# Mutating a minibinder against ribosomal protein bS18

The target is the bacterial small ribosomal subunit protein bS18.

Target sequence: MAPRGKSCDFCANSVNKIDYKKINILQKYITDRGKILPRRISGNCARHQRQLTKAIKQARSVALLPYKID

Starting binder: SKRELRRELTRAFKESKSFEEVIRKGIRVLIKHGGNFSKEMIKKYIKAAKEFENEELYNLLKKLHEVLLNEKNPEKRREKVGKILEELERMQ

Folding the sequences together gives this model.
Amino acid sequence: MAPRGKSCDFCANSVNKIDYKKINILQKYITDRGKILPRRISGNCARHQRQLTKAIKQARSVALLPYKID
Amino acid sequence: SKRELRRELTRAFKESKSFEEVIRKGIRVLIKHGGNFSKEMIKKYIKAAKEFENEELYNLLKKLHEVLLNEKNPEKRREKVGKILEELERMQ
């Protein structure tokens, strides 16, 4: 059974855009190895998941976060 | 190694509460490891400071980058870097 009852927190809080400058938000969706949590685990809707992925890639582009460790 | 460097930088990101803290912790990691890769990473931190509109941090990082590129005397370089690190620690 996929994670039941998990809903998109960004939708619940009426978030329109996910800003890569909000480090505390991005931290929640990055593993200790620097991987982006998949939608099934994060519970985000498709729109917010795309925004989150874009924000994390922006953080990587300015070296705030290295690429995943594997 | 680069793998260990990436692990330390990821930990710095996960443990920090602000963009400035990420860069302060990252700078210590980069100075410790040294080399051309660290200089390239500091250049990227300068871009991030500009994106976050933190002029004080931006200026300190530019000074750090210039010292690492241009100061050939190891003792003077360590002294200049040390002063910059002290200024970074005083920032909120």

All structures and binding changes here come from a prediction model's assessment of each variant's interface, not from measurement.

## Trial 1: F13V

F13V came out behind the starting design in the prediction. In the binder's first helix, F13 had rested against target residues I23, L26, Q27, L64 and L65, with a backbone hydrogen bond to Q27. With valine, the binder could not be placed reliably on the target. The short side chain was probably unable to span this largely hydrophobic patch.

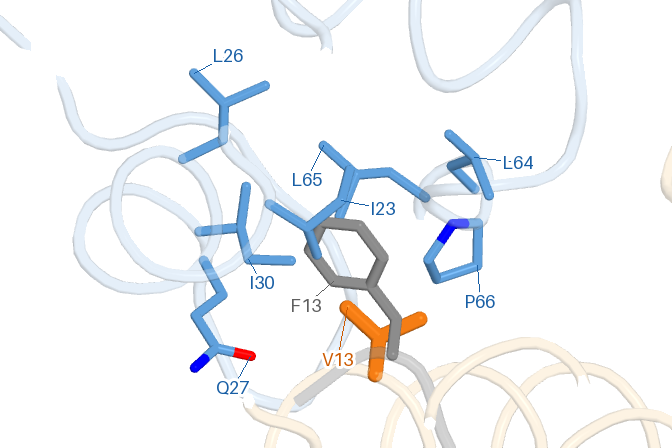
F13V near target residues I23, L26, Q27, L64 and L65, with the old side chain in gray, the new one in orange and the target's residues in blue. The close-ups each come from a single predicted structure, whose polar contacts are dashed; a bond that most other predictions lack is treated as absent in the text.

## Trial 2: F19V

F19V was predicted to be beneficial and became the best design so far. In the second helix, both phenylalanine and valine leaned on the target's L64, so the contacts alone did not explain the gain. A more compact hydrophobic group may simply have fitted better beside that leucine.

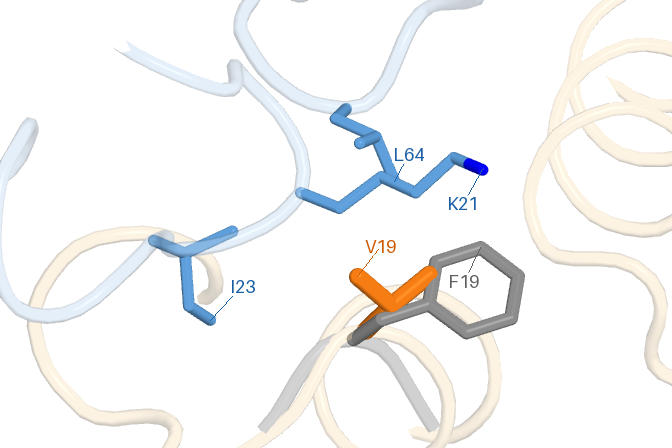
F19V with target residues K21, I23 and L64.

## Trial 3: E51S

E51S was predicted to be neutral and was not kept. The glutamate, in the third helix, had hydrogen bonded to the target's Y20 and, through the backbone, to K21. Serine only grazed Y20, and the binder's M41 also lost touch with the target's A63. Apparently these contacts contributed little, as is common for hydrogen bonds that compete with water.

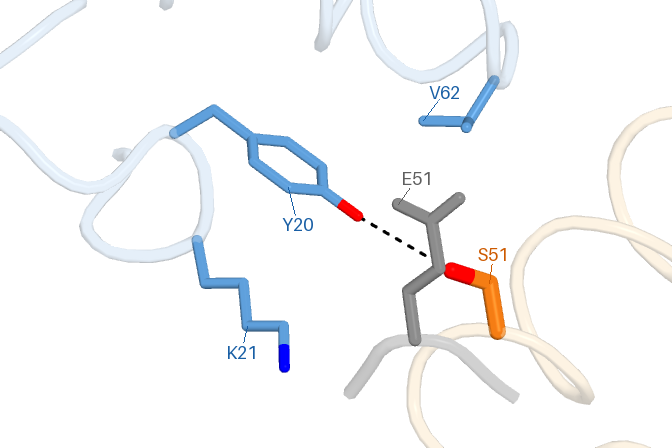
E51S with target residues Y20, K21 and V62.

## Trial 4: F13L

F13L brought a large predicted loss. The phenylalanine's contacts, which now included the target's I30, gave way to a complex with no dependable binding position. Leucine is hydrophobic and longer than valine, so greasiness alone seemed insufficient. The ring's size and flat shape probably mattered too.

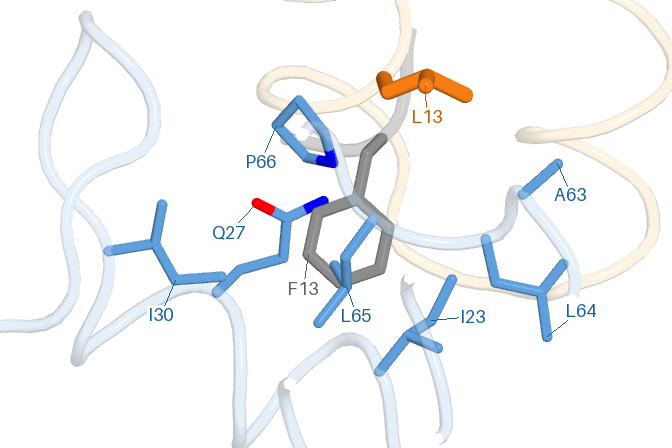
F13L with target residues including I23, Q27, I30, L64 and L65.

## Trial 5: A48L

A48L was expected to enhance affinity, and it joined F19V in the best design so far. From the third helix, alanine had reached only the target's V62, whereas leucine reached both V62 and L64. The binder's own I23 lost its contact with that L64, but covering more hydrophobic surface from position 48 plausibly made up for it.

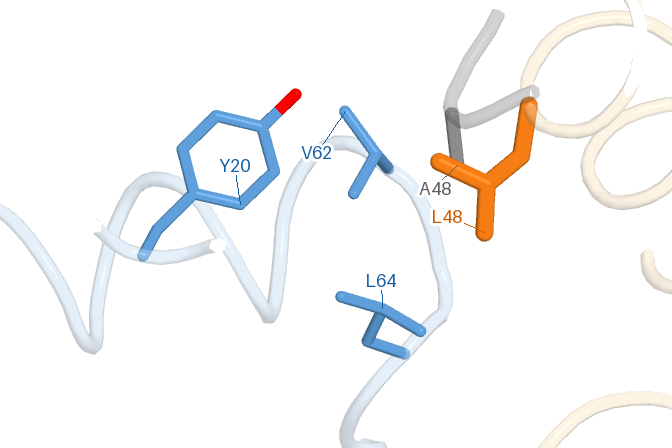
A48L with target residues Y20, V62 and L64.

## Trial 6: E15L

The predicted effect of E15L was strongly negative. This first-helix glutamate had only brushed the target's Q27, yet the leucine variant had no reliable placement. So faint a contact did not account for the result, although the charged side chain may have supported the binder's own structure.

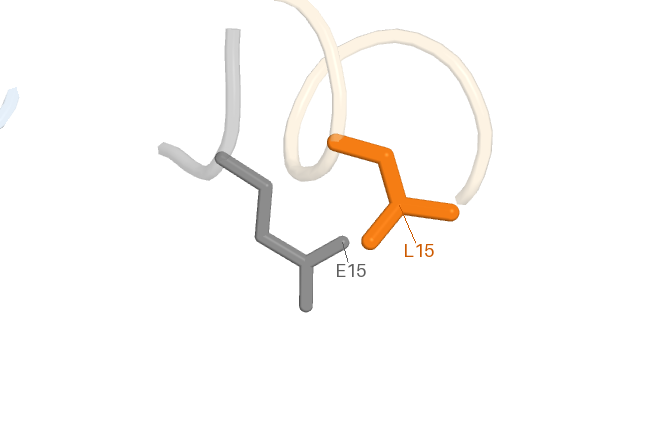
E15L, with no target residue close enough to be drawn.

## Trial 7: T10A

T10A was predicted to be deleterious. From the first helix, threonine had made glancing contact with the target's T31, D32, G34, L65 and P66, while alanine settled against R33 and P66. Those firmer contacts did not explain a loss, but a lone methyl group may have left the space between the target's loops underfilled.

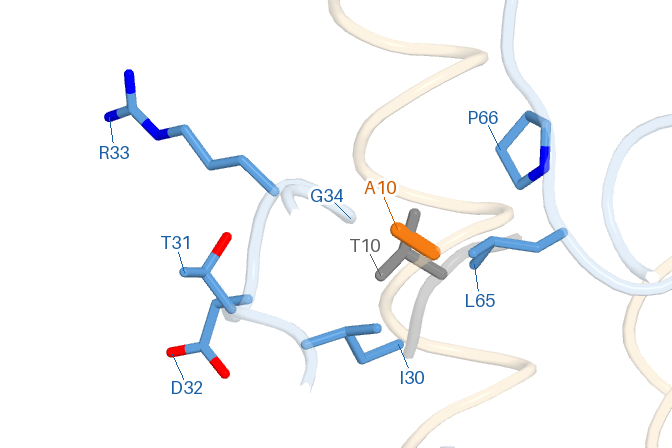
T10A with target residues I30 through G34, L65 and P66.

## Trial 8: L9I

L9I came out far behind in the prediction. Both side chains lay against the target's P66, so the contacts offered no explanation. Isoleucine branches closer to the backbone than leucine does, which might have disturbed the packing of the first helix at this spot.

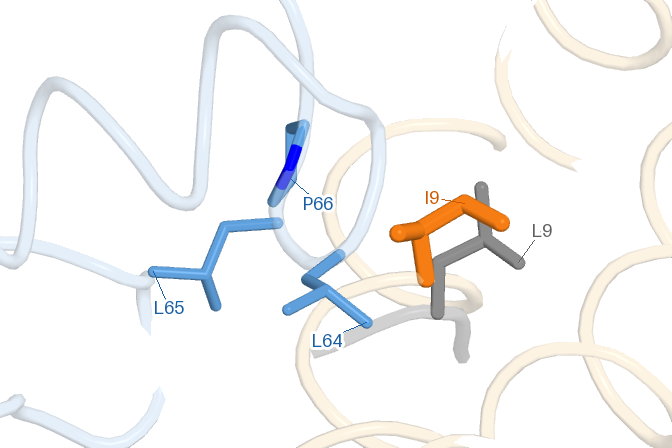
L9I with target residues L64, L65 and P66.

## Trial 9: T10I+V81L

T10I+V81L produced a predicted gain, and both mutations entered the best design so far. Where threonine had only skimmed the target, isoleucine nestled against its R33, G34, P66 and I69. Position 81, in the fifth helix, had no lasting target contact as either valine or leucine.

Elsewhere, the binder's R3 and K44 gained hydrogen bonds to the target backbone at D70 and S61, respectively. The binder's V19 reached the target's K21, while its E51 lost the hydrogen bond to the target's Y20. Better filling between the loops was a plausible cause of the gain, but the two mutations were not tested separately.

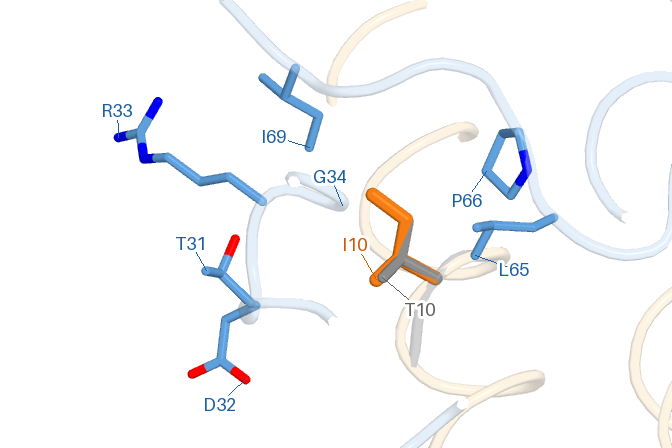
T10I with target residues including R33, G34, P66 and I69.

## Trial 10: R6L

R6L was expected to reduce affinity. The first-helix arginine had lain along the target's I69, and leucine touched both I69 and P66. However, the binder's F13 lost contact with the target's I30. The added hydrophobic contact may have come at the price of a poorer fit farther along the helix.

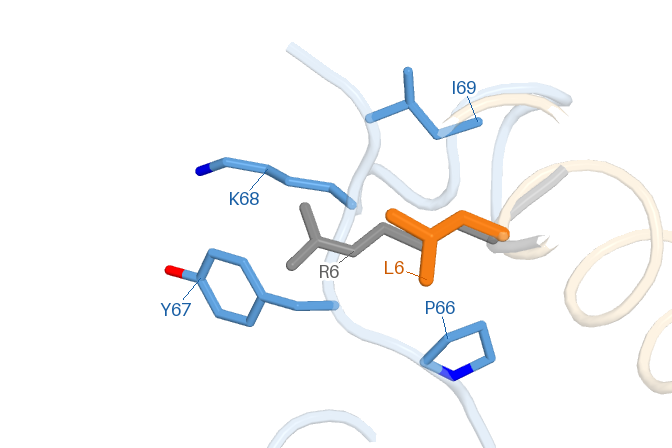
R6L with target residues P66, Y67, K68 and I69.

## Trial 11: F13H

F13H was predicted to be strongly deleterious. As with valine and leucine, phenylalanine's broad contact with the target gave way to an uncertain placement. Histidine kept a flat ring, but a smaller and more polar one. Together, the substitutions suggested that this patch needed both bulk and a nonpolar surface.

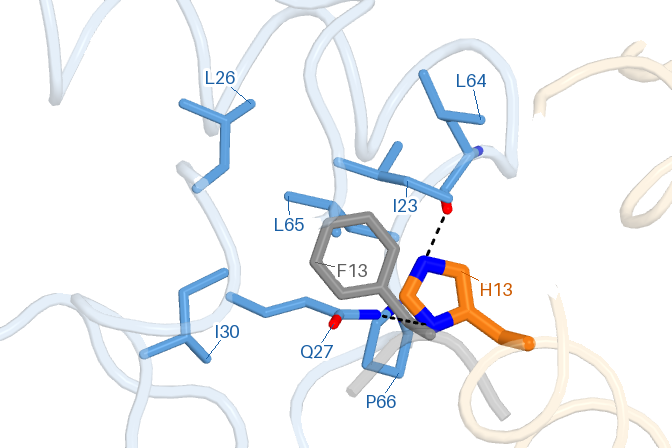
F13H with target residues including I23, L26, I30, L64 and L65.

## Trial 12: Y45R

Y45R led to a predicted loss. In the third helix, tyrosine had sat against the target's A63. Arginine kept that contact and added a hydrogen bond to the A63 backbone, but the binder's R3 lost its bond to the target's D70, and its L48 came off the target's V62. The new bond apparently did not repay those losses, and a charge may have been a poor match for this nonpolar stretch.

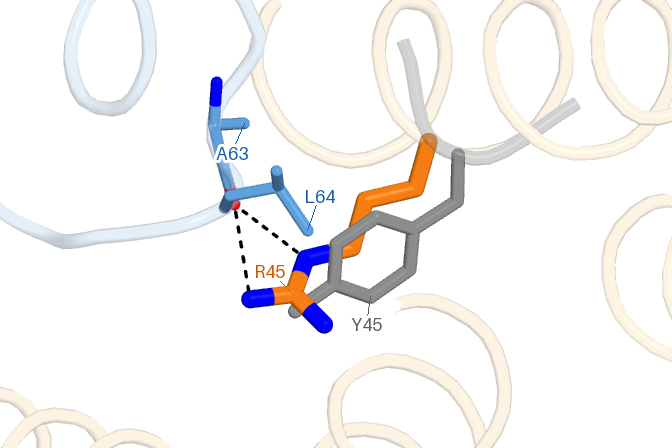
Y45R with target residues A63 and L64.

## Trial 13: I10A

For I10A, the predicted effect was large and negative. Alanine retained the target's P66 but gave up R33, G34 and I69. The binder's V19 also lost the target's K21 and I23, and its V22 lost that same I23. With leucine still at position 81, this showed that the design depended on I10 in the prediction, perhaps because its bulk helped seat the second helix as well.

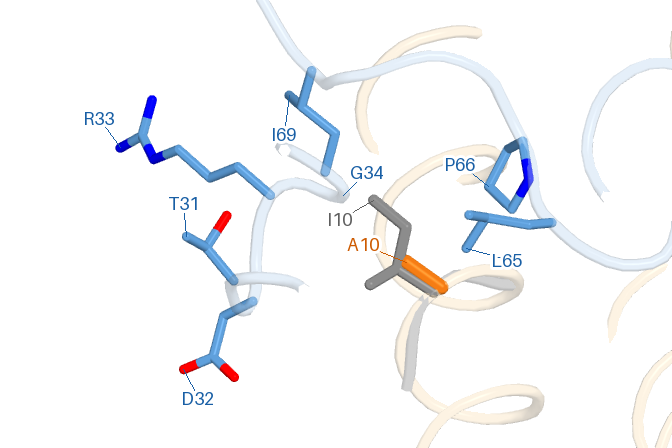
I10A with target residues including R33, G34, P66 and I69.

## Trial 14: I27L

I27L made no appreciable difference to predicted affinity and was left out. Neither side chain at this second-helix position held a steady contact with the target. A swap between similar hydrophobic residues away from the interface probably left the binding surface much as it was.

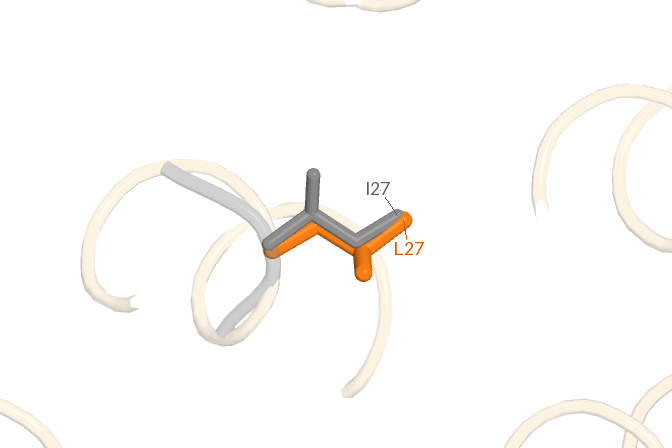
I27L, with no target residue near enough to be drawn.

## Trial 15: F52W

F52W came out behind in the prediction. Both rings, projecting from the third helix, rested on the target's K21, whose long side chain offers a hydrocarbon surface. The unchanged contact left the loss unexplained, though tryptophan may have been too bulky for the space.

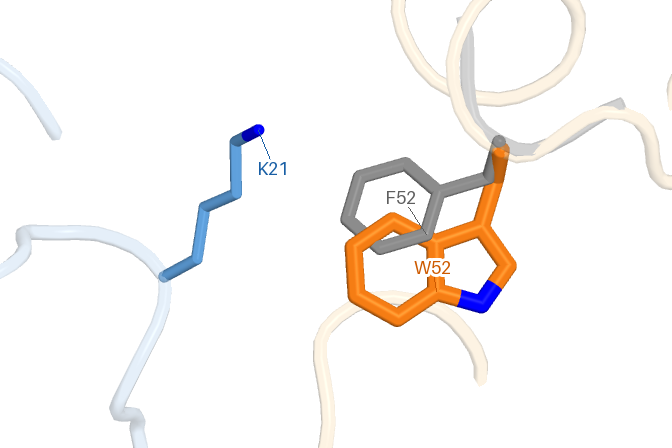
F52W with target residue K21.

## Trial 16: L9F+V19I

L9F+V19I was expected to reduce affinity and was not kept. Phenylalanine at position 9 touched the target's P66, as leucine had. Isoleucine at position 19 kept the target's K21 and L64 but lost its I23, as did the binder's V22. Extra bulk may have pushed the second helix away from that residue, but neither mutation could be blamed alone.

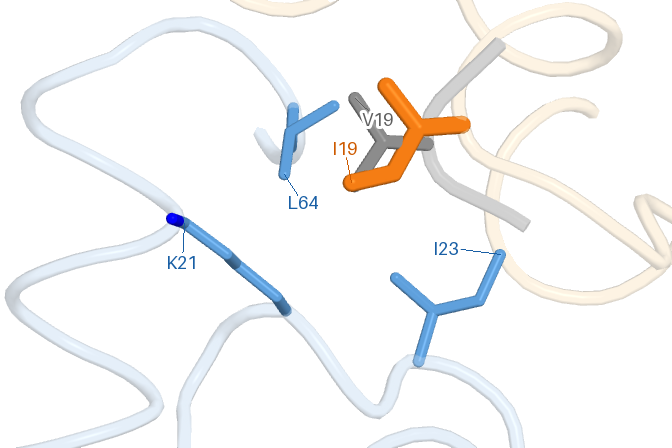
V19I with target residues K21, I23 and L64.

## The final design

The best design overall came from trial 9 and carried T10I+F19V+A48L+V81L. It came out far ahead of the starting binder in the prediction, with a confidently modelled interface.

Final binder: SKRELRRELIRAFKESKSVEEVIRKGIRVLIKHGGNFSKEMIKKYIKLAKEFENEELYNLLKKLHEVLLNEKNPEKRREKLGKILEELERMQ

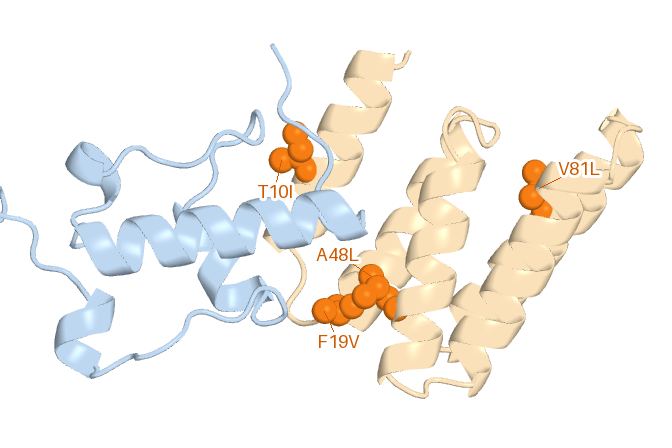
The whole final complex, with the target in pale blue, the binder in pale orange and the side chains that differ from the start as orange spheres.

## What this target wants from a binder

The predictions favor a hydrophobic interface centered on the binder's first helix. Position 13 did best as phenylalanine, covering the target's I23, L26, Q27, I30, L64 and L65. Position 10 favored the bulk of isoleucine, set against the target's R33, G34, P66 and I69, and position 9 favored leucine beside P66.

Around the target's V62, A63 and L64, the preferred side chains were a compact valine at binder position 19, a leucine at 48 and the original tyrosine at 45. Phenylalanine at 52 suited the target's K21. Polar contacts accompanied this packing, including the binder's K14 salt bridge to the target's D32 and backbone hydrogen bonds to its Q27, though their value was not tested directly.

The predictions argue against smaller or more polar residues at binder position 13, alanine at 10, isoleucine at 9, arginine at 45 and tryptophan at 52. They also disfavor replacing the binder's charged R6 or E15 with leucine, while positions 27 and 51 tolerated the mutations tried. An extra contact was no guarantee of a predicted gain, so each mutation is best judged by what happens across the whole interface.